# Fitting a minibinder to the acidic surface of CorC

How do you grip a surface that is both acidic and oily? This site on CorC, a magnesium and cobalt efflux protein from Duncaniella, mixes carboxylates, which are costly to pull out of water, with nonpolar side chains and a strand whose backbone offers hydrogen bonds. Every structure and binding outcome here comes from computation, not measurement.

The target, possibly a single domain of CorC: MIRAAYFVPQTKRIDDLLEEFRTQKIHMAIVVDEYGGTSGLVTMEDILEEIVGDISDEYDDELPFYTVESDGSYIFEGKTQLEDFIKITQLPAKDFEKMSEEVDTLAGLLLELKGDFPKRKESFIYKKHTFQAEDLSKKRITKVRYIPPKVKSEE

The starting 87-residue minibinder: SPPPEELSPREQRRIIRAMLRHFREARRRGAEEAGLVVEIDALVPDSFIRLLEEFTRRLAELEGYRALLIARVDDGRLYLAVRFEDQ

Predicted complex (target, then binder):
């Protein structure tokens, strides 16, 4: 059985290539350089592993993410380490020295401040820093919001 | 002790995959910035950072916006962020 070859340039976007594989029912493409030479082979599995991931032990969902929202607040995953939070927000590390000895993560911070599981959107103040339990799942704090104080505008 | 090796191709693909998924979703929600943290035991090649910048620029152009990649390596951790710019 002979399969039709599909040729793509080296600059082809991964998302576009995946869609073409799906809609045109192809399973591999030959990568060509700008001179028409063959530089490699890309399979549907390569693209899926590159973009979507799989169920392997190296699953990317364990990487801590954060966003900065349009109102200037930060949303962190609850598993974000307190040290990383401090570095990302550029807050004074001294404000968290004692807390760093007690907890490792932002979820841990909220649990320590409350002493119990928080309610969704419940706010906490620690040394002038405002945090919220942004999202909960079952018995875990999955997202924590940090609300920066407003910049002083007067003397 | 042996010198640190560069990030493997497998680890580089893992980072790209995380960026693609997370940053696109954050943009759709209207976030101003999206970032991630990777614990690393290896040197981050300059060529990989340039690839991320090129990938970020091309993705933004295709989707009709502008974006700035911010990359820092500090104390064995890679801090990556994309700041979205409207217009």
């Amino acid at each position: 059985m002979i399969r039709a070859a599909y040729f793509v340039p080296q600059t082809k976007r991964i998302d576009d290539l995946l869609e073409e594989f799906r809609t045109q029912k192809i399973h591999m493409a030959i990568v060509v350089d700008e001179y028409g030479g063959t530089s490699g082979l890309v399979t549907m599995e390569d693209i899926l592993e590159e973009i979507v991931g799989d169920i392997s032990d190296e699953y990317d969902d364990e990487l801590p993410f954060y966003t900065v929202e349009s109102d200037g607040s930060y949303i962190f995953e609850g598993k974000t380490q307190l040290e990383d939070f401090i570095k990302i927000t550029q807050l004074p590390a001294k404000d968290f020295e004692k807390m760093s000895e007690e907890v490792d993560t932002l979820a841990g911070l909220l649990l320590e401040l409350k002493g119990d599981f928080p309610k969704r959107k419940e706010s906490f103040i620690y040394k002038k820093h405002t945090f919220q339990a942004e999202d909960l799942s079952k018995k875990r704090i999955t997202k924590v919001r940090y609300i920066p104080p407003k910049v002083k505008s007067e003397e | 002790s042996p010198p640190p090796e560069e990030l493997s191709p497998r680890e580089q693909r893992r980072i790209i995959r995380a960026m693609l998924r997370h940053f696109r979703e954050a943009r759709r929600r209207g976030a101003e910035e999206a970032g991630l943290v990777v614990e690393i035991d290896a040197l981050v090649p300059d060529s990989f950072i340039r690839l991320l910048e090129e990938f970020t620029r091309r993705l933004a152009e295709l989707e009709g916006y502008r974006a700035l990649l911010i990359a820092r390596v500090d104390d064995g951790r890679l801090y990556l962020a994309v700041r979205f710019e409207d217009q």

Initially, the binder's first strand pairs with the target around Tyr66 and Val68. Its first helix reaches target Glu50, Ile51 and Asp60, while its other strands meet Asp84 and Lys87. Each design mutates the baseline, the best sequence so far.

## 1. What does E32P do to the loop before the first strand?

Computed binding goes down. Binder Glu32 makes a backbone hydrogen bond with target Val68, whereas proline, which has no backbone NH, rests against Val68, Glu69 and Ser70 in a different pose. Losing that bond may loosen the strand pairing.

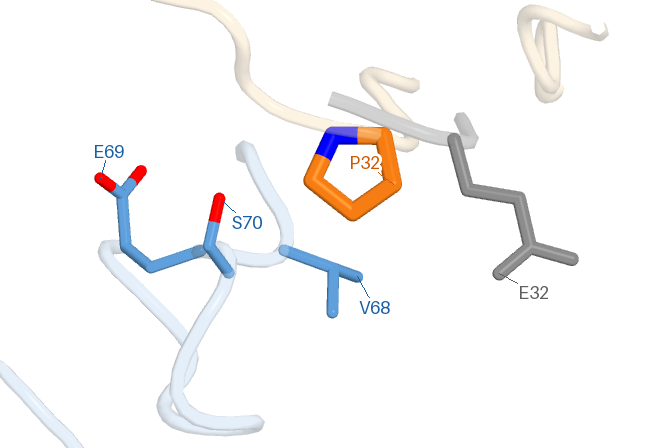
E32P beside target Val68, Glu69 and Ser70, with the old binder overlaid on the new pose (old side chain gray, new orange, target residues blue). Only one of the repeated predictions is pictured each time, with dashes for its possible hydrogen bonds; the description keeps to bonds found in a majority of the models.

## 2. How does R21G+G35A fare?

It brings a large predicted loss, with no reliable pose. In the baseline, binder Arg21 grazes target Asp60, and Gly35 pairs its backbone with target Tyr66. Glycine could destabilize the helix, or alanine's methyl could crowd the paired strands.

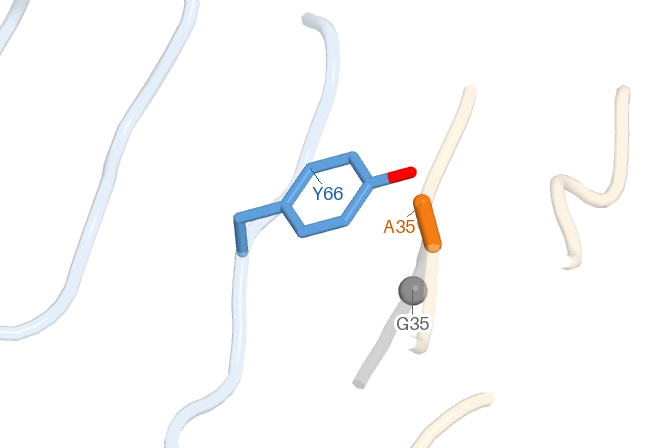
G35A near target Tyr66, with the variant placed on the baseline pose.

## 3. What happens when E33K reverses a charge?

Computed binding falls sharply. Binder Glu33, on the first strand, hydrogen-bonds to target Tyr66 and both touches and pairs backbones with Val68. Lysine cannot accept a hydrogen bond as glutamate does, which may matter, but there is no trustworthy pose to inspect.

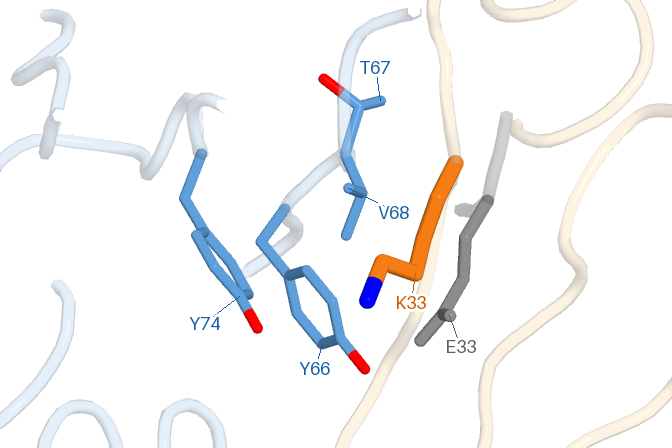
E33K on the baseline pose, near target Tyr66, Thr67, Val68 and Tyr74.

## 4. What comes of V37Y+R58L?

The pair is predicted to bind far worse and cannot be placed with confidence. Binder Val37 pairs its backbone with target Pro64 and sits against Asp84, where tyrosine may be too bulky. Arg58, on the binder's second helix, has no stable target contact, though its replacement could also contribute.

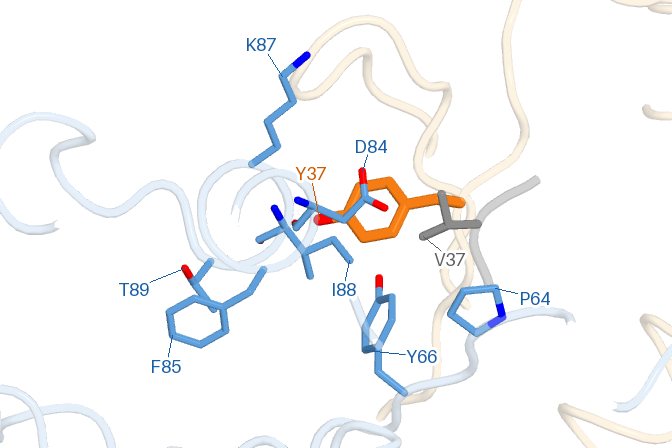
V37Y on the baseline pose, among target Pro64, Tyr66, Asp84, Lys87 and Ile88.

## 5. How does the first strand respond to E33R?

This mutation is predicted to impair binding. Arginine keeps the backbone bond and packing with target Val68 but loses the hydrogen bond to Tyr66, a plausible cost. The pose shifts, bringing binder Met19 onto target Phe65 and taking binder Arg17 off target Ile51.

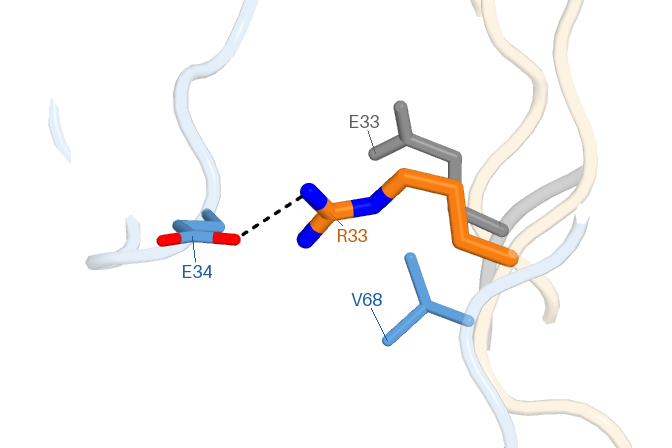
E33R near target Glu34 and Val68, with the old binder overlaid on the new pose.

## 6. What about a small, neutral side chain, with E33A?

It is inferior by the score. Alanine also holds target Val68 without bonding to Tyr66, and binder Arg17 again leaves target Ile51 as the pose shifts. Since a neutral residue suffers too, losing glutamate's bond seems a better explanation than adding positive charge.

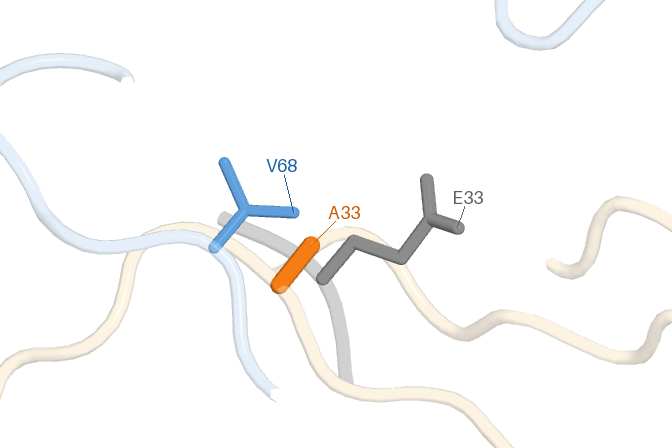
E33A beside target Val68, with the old binder overlaid on the new pose.

## 7. Where does R13Q+A31S lead?

Computed binding drops steeply, leaving no dependable pose. Binder Arg13 forms a salt bridge with target Glu50 that neutral glutamine cannot reproduce, while serine adds polarity where binder Ala31 touches target Thr67. Either change could be responsible.

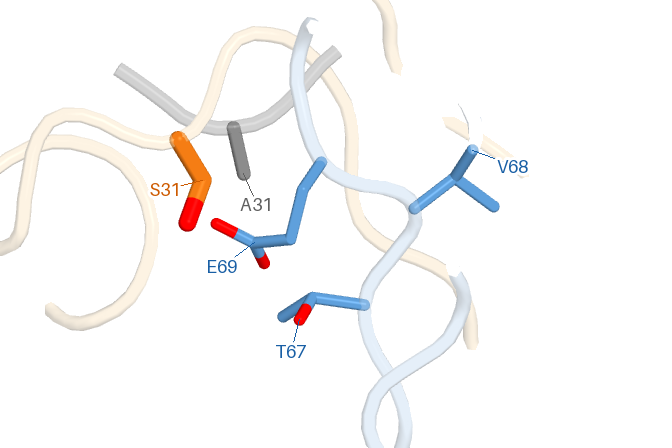
A31S on the baseline pose, near target Thr67, Val68 and Glu69.

## 8. How does the first helix take R13Y+A26Y?

The predicted loss is large, and the binder's placement becomes uncertain. Tyrosine removes the charge that pairs binder Arg13 with target Glu50, and another ring replaces binder Ala26, which only brushes target Thr67. Lost charge and crowding are both plausible causes.

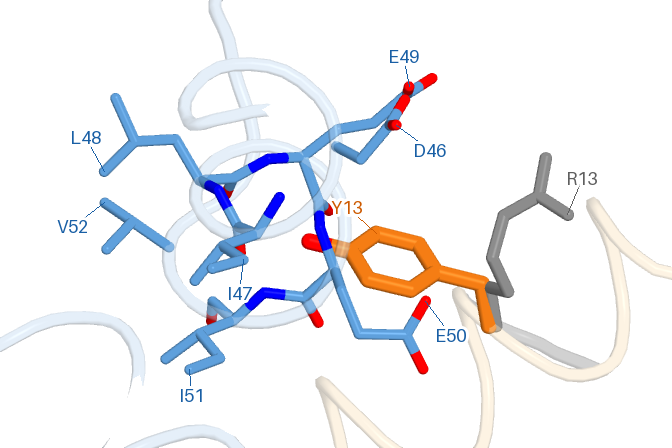
R13Y on the baseline pose, beside the target stretch from Asp46 to Val52.

## 9. What is the effect of H22R+D75R?

Computed binding goes up, and this becomes the baseline. Binder Arg22 keeps histidine's contact with target Phe65, swaps a hydrogen bond to Tyr66's backbone for one to Asp60's, and adds a salt bridge with Glu77. In a binder loop, Arg75 finds no lasting partner, but replacing aspartate removes a negative charge near target Glu83.

The pose shifts, and binder Glu11, Arg14 and Ala18 meet target Tyr59. Both mutations seem suited to an acidic surface, though their contributions cannot be separated.

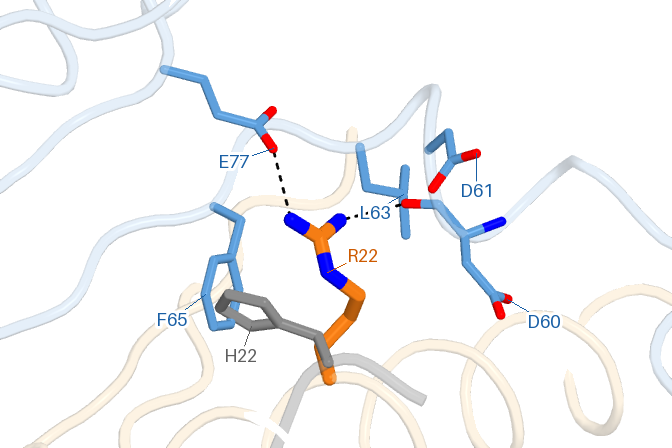
H22R among target Asp60, Asp61, Leu63, Phe65 and Glu77, with the old binder overlaid on the new pose.

## 10. How does E32P+L68R perform on this baseline?

It is predicted to bind better, and both mutations carry forward. Binder Pro32 again gives up the backbone bond to target Val68 and lies against Val68, Glu69 and Ser70. Binder position 68, on the second strand, has no persistent target contact as leucine or arginine. Binder Glu11 loses its bond to target Tyr59, and binder Phe23 leaves target Phe65.

These contacts do not explain the gain. Proline alone is a predicted loss in design 1, so the altered baseline or L68R may make the difference.

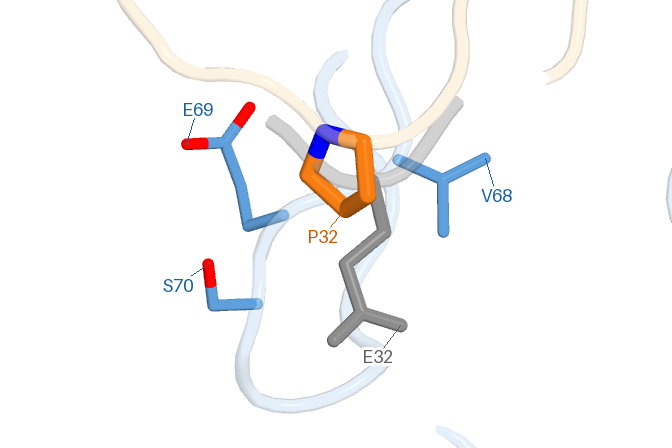
E32P alongside target Val68, Glu69 and Ser70.

## 11. What if R17V+L20K moves a charge along the first helix?

This design is far inferior by the score. Binder Val17 keeps arginine's contact with target Ile51 and adds Val52, while Lys20 keeps leucine's contact with Val52 and forms a salt bridge with target Glu49. Despite other new polar contacts, binder Ala18 loses target Tyr59 and binder Arg24 loses Val52. Burying a charge by a nonpolar patch, or removing arginine from acidic surroundings, may outweigh the additions.

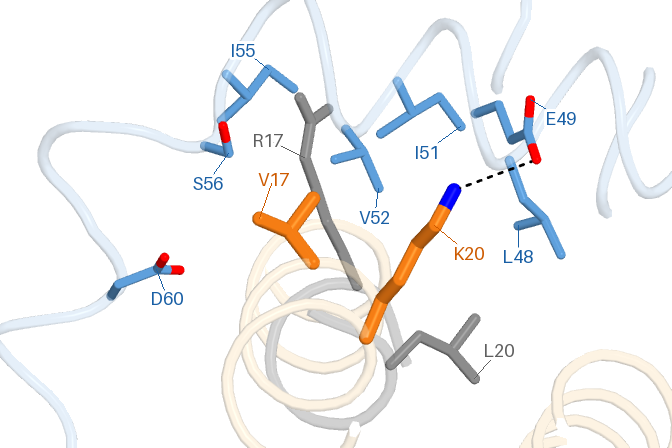
R17V+L20K near target Leu48, Glu49, Ile51, Val52 and Asp60.

## 12. What does R24Q+A31L change?

Computed binding is essentially unchanged, so the baseline stays. Binder Gln24 only skims target Val52, losing arginine's packing and its hydrogen bond to that backbone. Binder Leu31 touches target Thr67 as alanine does. New contacts from binder Pro9, Ile16 and Ser47 to target Glu19, Leu18 and Arg22, respectively, may compensate.

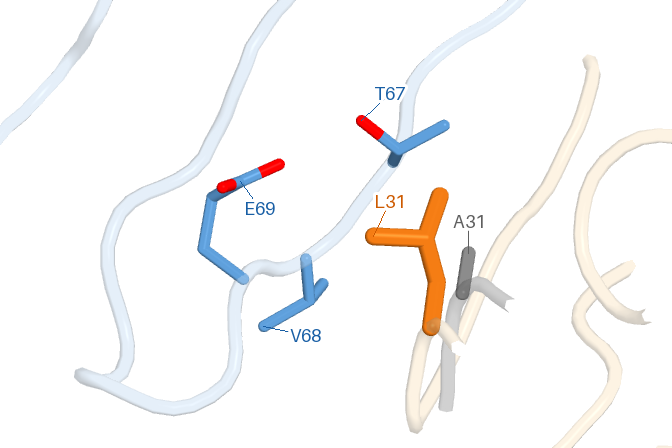
A31L beside target Thr67, Val68 and Glu69.

## 13. How does L62I+R77A compare?

It is predicted to bind worse. On the binder's second helix, isoleucine touches target Glu45 where leucine touches Glu49. On the third strand, alanine gives up Arg77's packing and salt bridge with target Asp84. That looks the likelier cost, although neither mutation is tested alone.

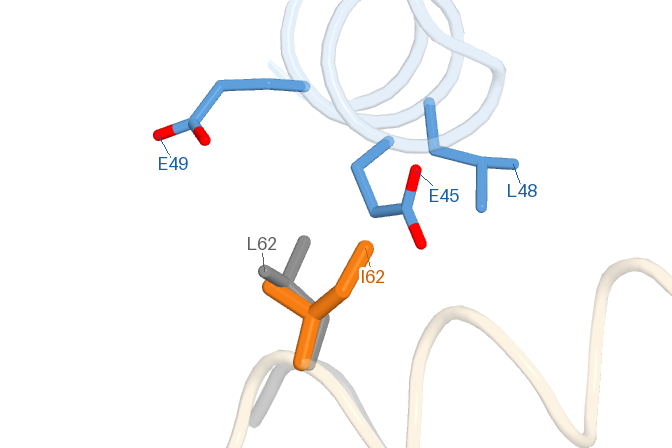
L62I near target Glu45, Leu48 and Glu49.

## 14. What does E33R do in the current setting?

It is now predicted to improve binding, and joins the baseline. Both residues pair backbones with target Val68 and rest against it. Unlike in design 5, binder Glu33 has no bond to target Tyr66 to lose, so arginine may offer a more suitable charge at little cost.

Elsewhere, binder Arg13 gains a salt bridge with target Asp54, and binder Ile16 and Ser47 meet target Leu18 and Arg22. Binder Arg24 loses its bond to target Val52.

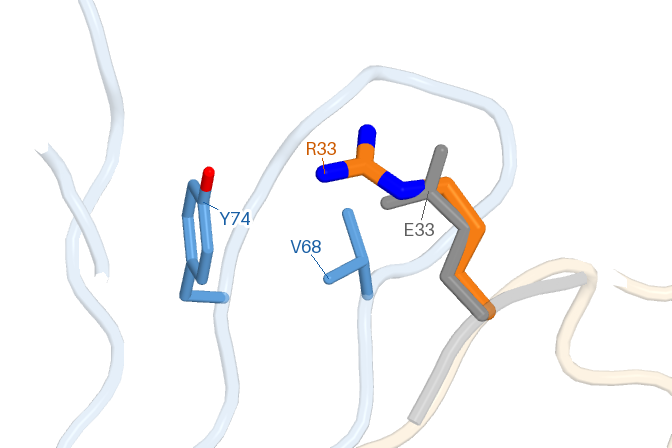
E33R beside target Val68 and Tyr74.

## 15. What follows from F55Q+R72E?

Computed binding goes down. Binder Phe55, on the second helix, nestles against target Leu18, Met44 and Leu48, whereas glutamine makes no consistent contact. Binder Glu72 forms a salt bridge with target Lys87, which arginine only grazes. Binder Arg58 and Leu62 pick up contacts on the nonpolar patch, but Gln12 and Arg13 lose links to target Arg22 and Asp15. The new bridge probably cannot repay the lost aromatic packing.

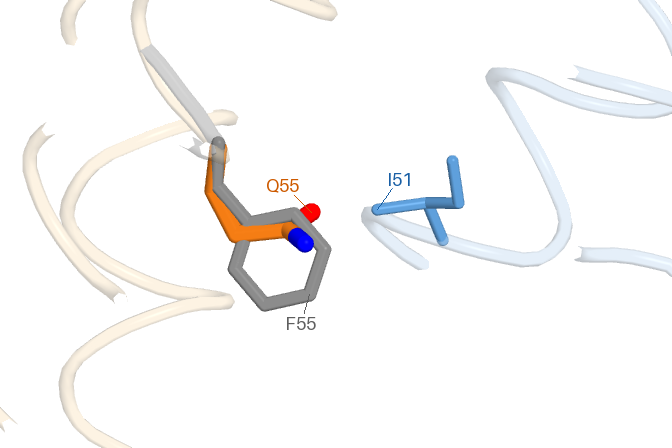
F55Q with target Ile51, with the old binder overlaid on the new pose.

## What CorC wants from a binder

The best overall is design 14, which carries H22R+E32P+E33R+L68R+D75R and is predicted to bind far better than the start, with a confidently modelled interface.

Its sequence: SPPPEELSPREQRRIIRAMLRRFREARRRGAPRAGLVVEIDALVPDSFIRLLEEFTRRLAELEGYRARLIARVDRGRLYLAVRFEDQ

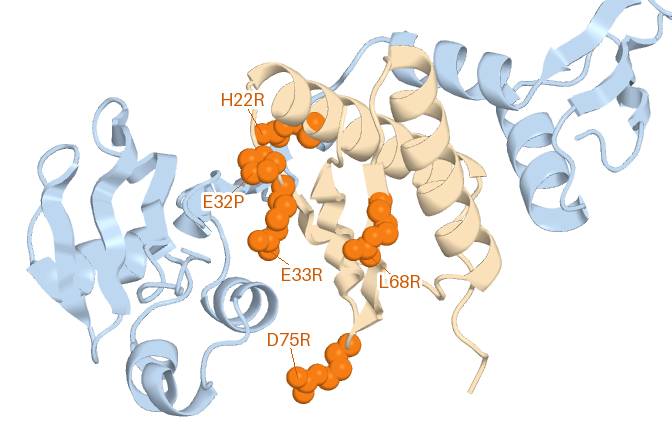
The final complex, with the target pale blue, the binder pale orange and side chains that differ from the start as orange spheres.

The predictions favor positive charge facing the target's carboxylates. On the binder's first helix, Arg13, Arg14, Arg17 and Arg21 collectively engage target Asp15, Asp54, Asp57 and Asp60. Binder Arg22 pairs with target Glu77, and Arg77 with Asp84, where binder Tyr79 also makes a hydrogen bond.

They also favor nonpolar side chains over the oily patches: binder Phe55, flanked by Leu51 and Leu59, against target Leu18, Met44 and Leu48, and binder Leu20 against target Val52. Binder positions 33, 35 and 37 supply backbone pairing, with glycine at 35 and valine at 37 the cautious choices.

The models argue against enlarging those two strand residues, removing salt-bridging arginines or making positions 20 and 55 polar, though this evidence comes from paired mutations. At binder position 33, the predicted preference depends on context: glutamate while it bonds to target Tyr66, and arginine in the later baseline, where that bond is already gone.